# Nanobody variants against histidyl-tRNA synthetase from Thermocrinis

Target sequence, possibly a single domain: MNKSQLIDKVSKEFNLDRASAKQLVECILESMVEVLMSGKRIEMRGFGVLKLKKLKGTFVKNPRNGIEFFVGERYTVRFKPSKRLLERLNEKA

Starting nanobody, numbered sequentially along its chain: ELQLVESGGGLVQAGGSLTVSCAASGRTVRYIIQGWSRQAPGKERELVAGIDSKGRTLYADSVKGRFTISRDNAKNTLYLQMNSLKPEDTAMYYCAALVIEPGSPTSGGLELYWGQGTQVTVSG

Here is the predicted structure of the unmutated complex.
Amino acid sequence: MNKSQLIDKVSKEFNLDRASAKQLVECILESMVEVLMSGKRIEMRGFGVLKLKKLKGTFVKNPRNGIEFFVGERYTVRFKPSKRLLERLNEKA
Amino acid sequence: ELQLVESGGGLVQAGGSLTVSCAASGRTVRYIIQGWSRQAPGKERELVAGIDSKGRTLYADSVKGRFTISRDNAKNTLYLQMNSLKPEDTAMYYCAALVIEPGSPTSGGLELYWGQGTQVTVSG
Repeated sequence: MNKSQLIDKVSKEFNLDRASAKQLVECILESMVEVLMSGKRIEMRGFGVLKLKKLKGTFVKNPRNGIEFFVGERYTVRFKPSKRLLERLNEKA
Repeated sequence: ELQLVESGGGLVQAGGSLTVSCAASGRTVRYIIQGWSRQAPGKERELVAGIDSKGRTLYADSVKGRFTISRDNAKNTLYLQMNSLKPEDTAMYYCAALVIEPGSPTSGGLELYWGQGTQVTVSG
């Protein structure tokens, strides 16, 4: 499910026009981005945790010509599922 | 924990007006969106109106032009002004807030809070 499909689902389930459903979805996502950018993690009980992970700088070789260049420190976001979510995923279907 | 308490419900005649309010108390939270939902007997709960952290509003099609959501940050209170009320607006009205709740200096929890509801009855 992509963002557009989520907006359509919210629009249908809450009887909102699509512009209003888009506003709702984007407000939630933007708020989550702002928290992560402040260096804080996001805990969602029963679902999991979103947190920043710092990746170390490394050298990368261009496979076409063999030239190395340095890729500095950077950030990514990791998801750690909650214990409850893992239990639900591993229940017999 | 955040507590939400609705008030201002009551009996009103069709075509009339009523304002319901939702007072928030307890811990300080970061609001993502605040809003009102309603549930009529035998029906599913439906979203009525919302207001985001930037003051932008949204409304269900059934209430557009008749209802107005507003927020008083100083009083930590959310309002729903309901005009041109119809018998089909009869429902229990619930305040809701989607928030980031502080869990520690380095984290916050995404939480959805609901009030107990206030009854609005519109007689025809």

The structures and binding effects described here, however plausible, were computed rather than measured.

## Step 1: leucine 58 to asparagine

Changing leucine 58 to asparagine in CDR2 rendered the binder less potent in predicted binding than its parent, the starting design. Leu58 had rested against the target's Leu16 and Leu24. The variant could not be placed reliably, but asparagine may have offered that patch too little nonpolar surface.

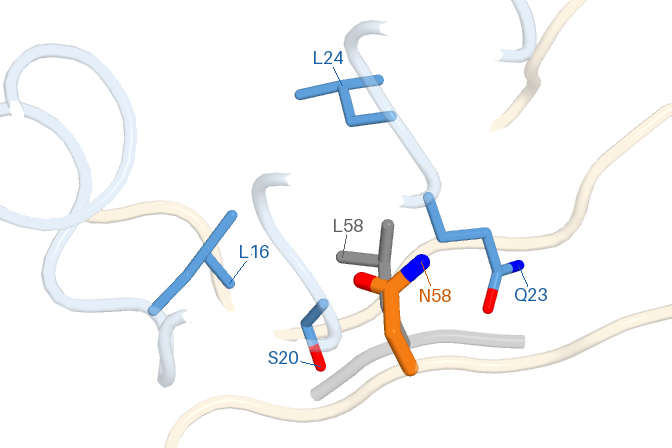
Leucine 58 to asparagine, with the old side chain gray, the new one orange, and target Leu16, Ser20, Gln23 and Leu24 blue. Dashes in these pictures mark polar contacts in a single prediction; the text follows the consensus of the predictions, so the two can differ.

## Step 2: aspartate 52 to serine

Engineered into the parent's CDR2, aspartate 52 to serine preserved predicted binding. Asp52 had packed against target Cys27, while serine's contacts remained uncertain for lack of a dependable model. The parent stayed.

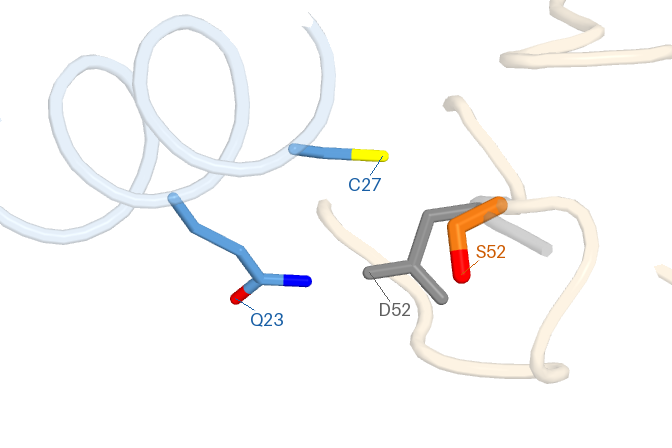
Aspartate 52 to serine, near target Gln23 and Cys27.

## Step 3: glycine 109 to serine

Introduced into CDR3, glycine 109 to serine produced a gain in computed binding and was carried forward. Both residues only grazed target Glu43, so the contacts did not explain the gain.

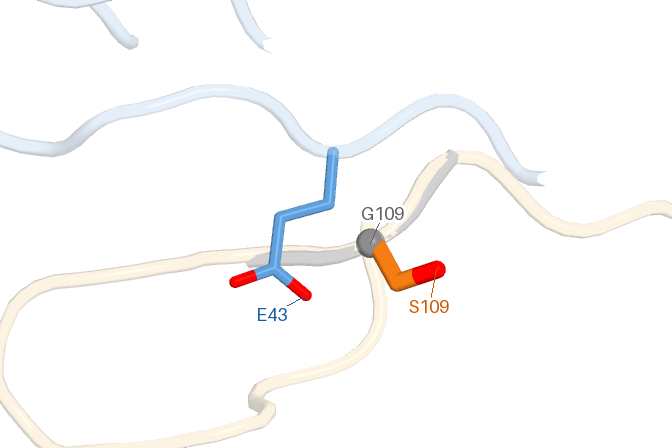
Glycine 109 to serine, beside target Glu43.

## Step 4: glycine 108 to aspartate

With glycine 108 changed to aspartate, the binder was predicted to outperform the parent and took its place. This CDR3 position kept its backbone hydrogen bonds to the target strand at Arg41 and Glu43, and added a salt bridge to target Lys40. A side chain able to reach that lysine probably reinforced the backbone pairing.

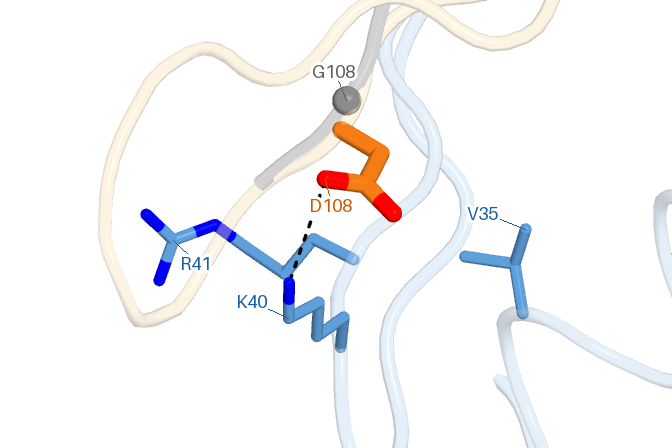
Glycine 108 to aspartate, with target Val35, Lys40 and Arg41.

## Step 5: glycine 103 to threonine

Within CDR3, glycine 103 to threonine increased predicted affinity and was retained. Glycine had made no lasting contact, whereas threonine hydrogen-bonded to target Glu43. A hydroxyl is a good donor to a carboxylate, which plausibly gave the loop another anchor.

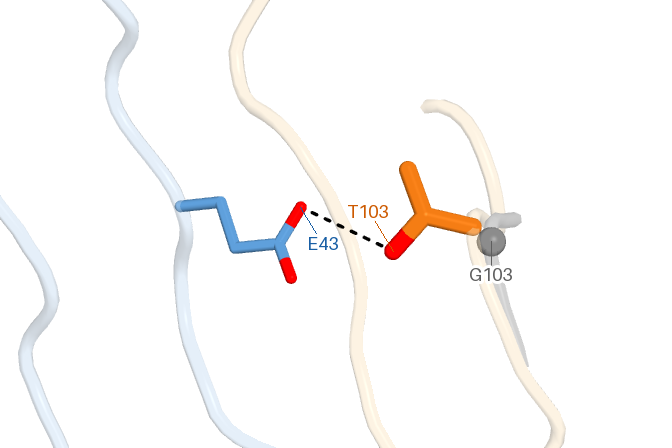
Glycine 103 to threonine, with target Glu43.

## Step 6: leucine 110 to lysine

The leucine 110 to lysine variant was predicted to associate far less readily than the parent. In CDR3, Leu110 had paired its backbone with target Glu43 and packed against target Met44. No trustworthy pose emerged for the variant, but burying a charge in this nonpolar site was probably costly.

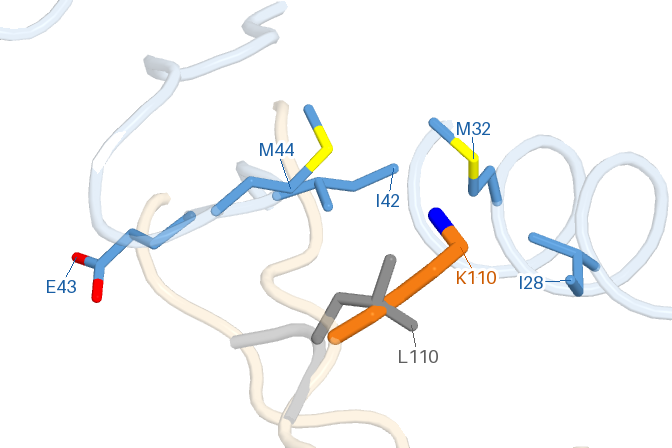
Leucine 110 to lysine, laid onto the parent's pose, with target Ile28, Met32, Ile42, Glu43 and Met44.

## Step 7: aspartate 52 to asparagine

Aspartate 52 to asparagine left the binder neither more nor less potent in modelled binding. In this parent, Asp52 hydrogen-bonded to target Gln23, while asparagine merely brushed target Cys27. Neither the bond nor the charge seemed essential, though Asp52 stayed.

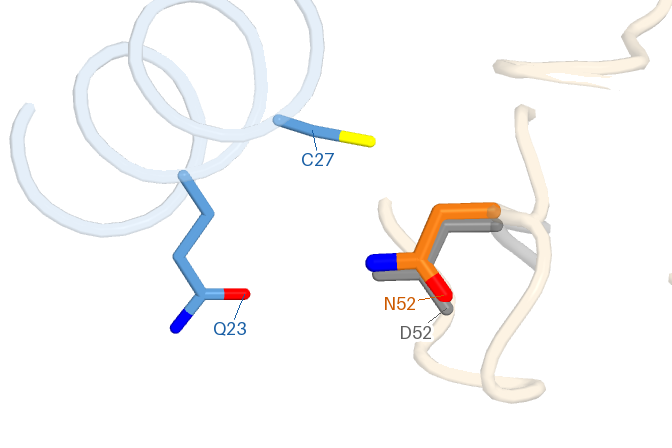
Aspartate 52 to asparagine, near target Gln23 and Cys27.

## Step 8: arginine 56 to tyrosine

Built into CDR2, arginine 56 to tyrosine maintained predicted binding and was not adopted. Packing against target Gln23 gave way to a backbone hydrogen bond, which requires no particular side chain. Binder Leu58 also settled against target Leu16.

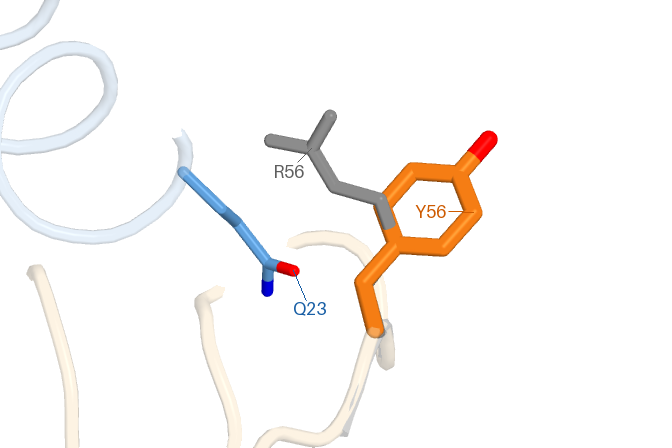
Arginine 56 to tyrosine, beside target Gln23.

## Step 9: threonine 106 to isoleucine

Placed in CDR3, threonine 106 to isoleucine produced no net change in computed binding. Backbone pairing with target Arg41 survived, while a further hydrogen bond to that arginine disappeared, as did binder Ser107's packing against it. The backbone contact appeared to be the important one.

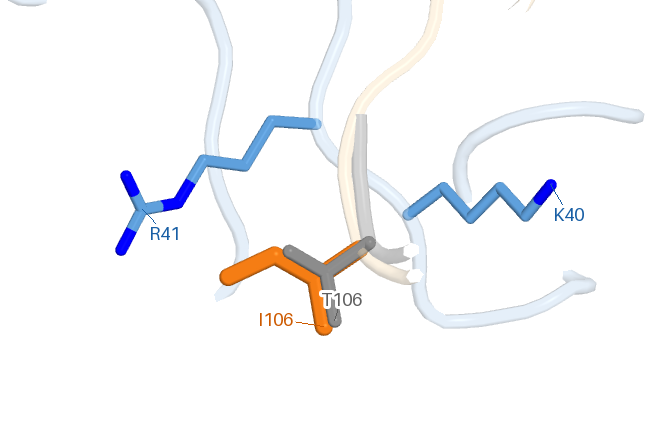
Threonine 106 to isoleucine, with target Lys40 and Arg41.

## Step 10: leucine 58 to threonine

With leucine 58 changed to threonine, the binder was expected to perform like the parent. Leu58 only skimmed the target in this parent, and threonine packed against target Ser20. Binder Ile33 gained contact with target Ile28, perhaps offsetting a lost hydrogen bond between binder Asp52 and target Gln23.

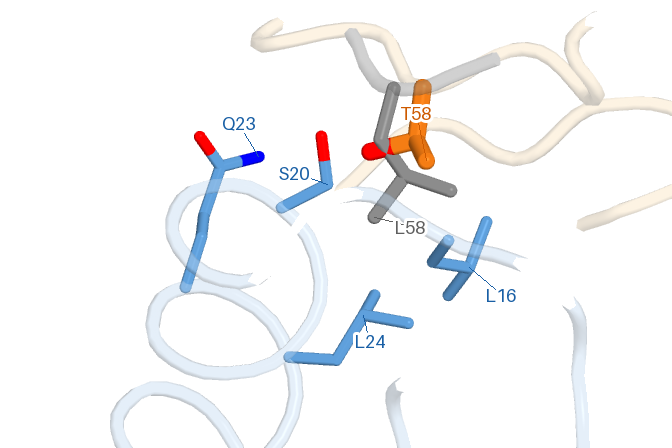
Leucine 58 to threonine, with target Leu16, Ser20, Gln23 and Leu24.

## Step 11: threonine 57 to glutamine

Within CDR2, threonine 57 to glutamine did not alter predicted affinity. Both residues scarcely reached target Gln23, suggesting a position at the margin of the interface.

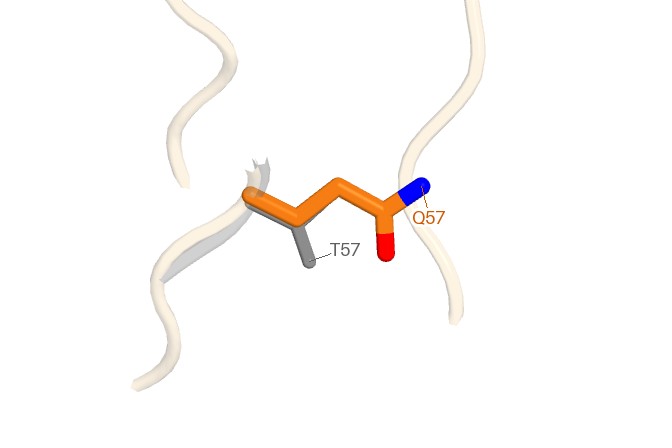
Threonine 57 to glutamine, with no target residue near enough to draw.

## Step 12: threonine 106 to glutamate

The threonine 106 to glutamate variant was modelled to associate as readily as the parent. Despite its charge, glutamate formed no salt bridge with target Arg41 and kept only the backbone hydrogen bond. The side chain again seemed secondary, and the parent remained that of step 5.

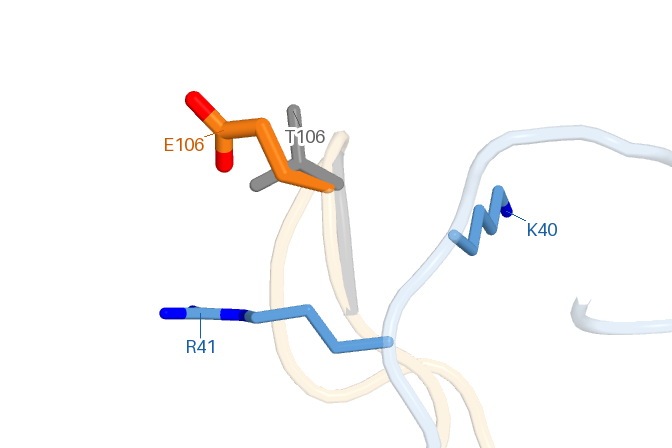
Threonine 106 to glutamate, with target Lys40 and Arg41.

## Step 13: serine 107 to tyrosine

Serine 107 to tyrosine in CDR3 rendered the binder less potent in predicted binding. Tyrosine still lay against target Arg41 but exchanged serine's hydrogen bond to target Glu43 for packing. Binder Thr103 also lost its bond to that glutamate, and binder Ser109 switched from the glutamate's backbone to its side chain. The bulky ring may have disturbed this polar cluster.

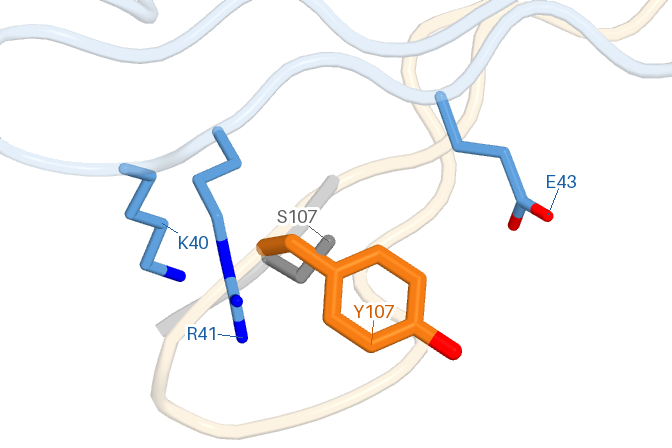
Serine 107 to tyrosine, with target Lys40, Arg41 and Glu43.

## Step 14: leucine 110 to tyrosine

Engineered into the parent, leucine 110 to tyrosine loosened computed binding. Tyrosine kept the backbone pairing with target Glu43 but left target Met44, packing against the target's Ser31, Met32 and Ile42 and hydrogen-bonding to the first two. These additions apparently could not compensate for leucine's fit, so Leu110 stayed.

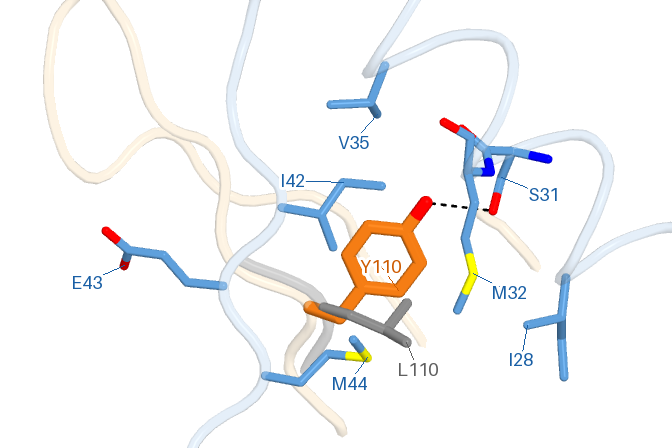
Leucine 110 to tyrosine, with target Ser31, Met32, Ile42, Glu43 and Met44.

## Step 15: leucine 58 to tryptophan and serine 107 to asparagine

Introduced together, leucine 58 to tryptophan and serine 107 to asparagine produced no net change in predicted binding. Trp58 lay against target Leu16 and Ser20, and binder Ile33 reached target Ile28. Asn107 kept a hydrogen bond to target Glu43 but no longer packed against target Arg41, and binder Thr103 lost its bond to the glutamate. Gains and losses may have cancelled, and neither replacement was kept.

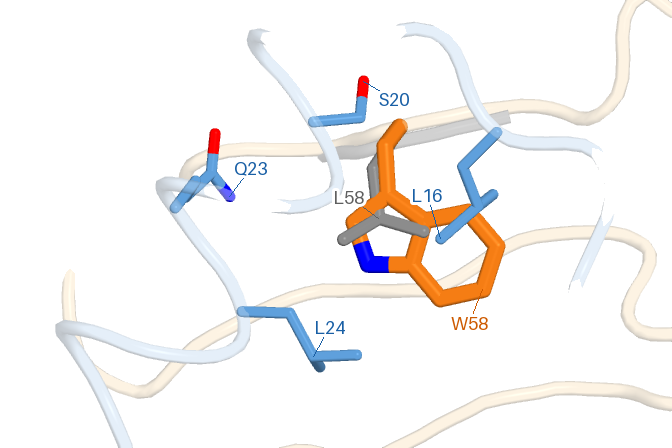
Leucine 58 to tryptophan, with target Leu16, Ser20, Gln23 and Leu24.

## Step 16: isoleucine 100 to tyrosine and aspartate 108 to tyrosine

Carrying isoleucine 100 to tyrosine and aspartate 108 to tyrosine in CDR3, the binder was predicted to outperform the parent and succeeded it. Tyr100 kept isoleucine's contact with target Val35, added packing against target Ser31 and Ile42, and hydrogen-bonded to that serine and the backbone of target Met32. Tyr108 retained its backbone pairing and contact with target Val35, trading the salt bridge to target Lys40 for packing.

Binder Pro105 gained a backbone hydrogen bond to that lysine, while binder Arg56, Ser107 and Ser109 lost contacts. The rings plausibly covered this partly nonpolar surface better, but neither replacement could be credited alone.

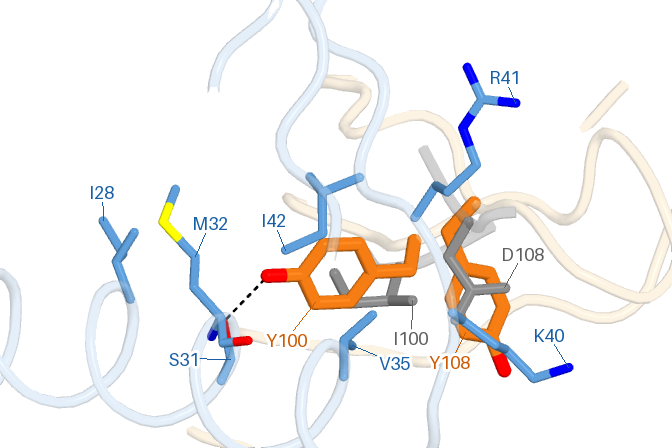
Isoleucine 100 to tyrosine and aspartate 108 to tyrosine, with target Ser31, Met32, Val35, Lys40 and Ile42.

## Step 17: tyrosine 108 to glycine and serine 109 to glycine

Within CDR3, tyrosine 108 to glycine and serine 109 to glycine greatly decreased predicted affinity. Position 108 lost its packing and backbone pairing, and both glycines only grazed target Glu43. Binder Tyr100 left target Ser31, and binder Ile32 left target Cys27. New contacts from binder Tyr100 to the target's Arg41 backbone and from binder Leu110 to target Ile42 did not make up the difference. Lost packing and a more flexible loop may both have contributed.

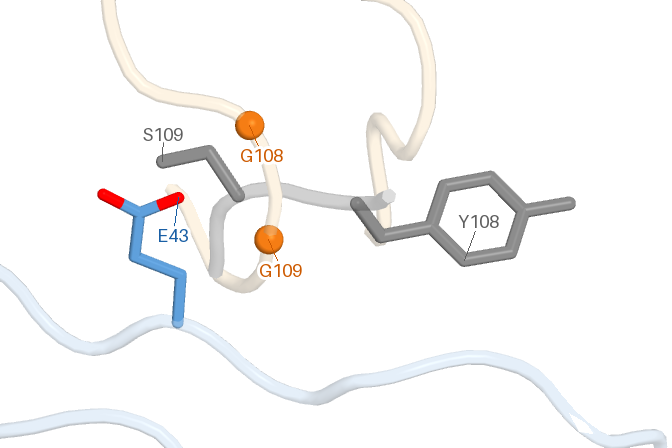
Tyrosine 108 to glycine and serine 109 to glycine near target Glu43, with the parent laid onto the new pose.

## What the predictions favored

The best design came from step 16 and was predicted to bind far better than the start. It carried the replacements Tyr100, Thr103, Tyr108 and Ser109.

Final sequence: ELQLVESGGGLVQAGGSLTVSCAASGRTVRYIIQGWSRQAPGKERELVAGIDSKGRTLYADSVKGRFTISRDNAKNTLYLQMNSLKPEDTAMYYCAALVYEPTSPTSYSLELYWGQGTQVTVSG

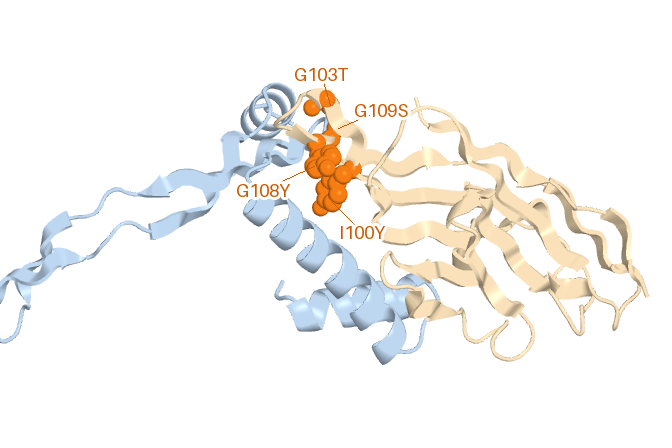
The final complex, with the target pale blue, the binder pale orange and side chains differing from the start as orange spheres.

The predictions favored a CDR3 whose backbone, at positions 106, 108 and 110, paired with the target strand at Arg41 and Glu43. They preferred leucine at 110 against target Met44, compact polar side chains at 103, 107 and 109 around target Glu43, and tyrosines together at 100 and 108 over target Val35.

Binder Ile32, Ile33, Leu47 and Leu98 covered the target's nonpolar Phe14, Leu16, Leu24, Cys27 and Ile28. Binder Arg30, Lys64 and Glu111 formed salt bridges with target Glu34, Asp17 and Arg45, respectively. None of these binder positions was varied.

Binder positions 52, 56, 57 and 106 tolerated the replacements tried. The predictions disfavored asparagine at 58, tyrosine at 107 or 110 and, most strongly, lysine at 110 or glycines at both 108 and 109.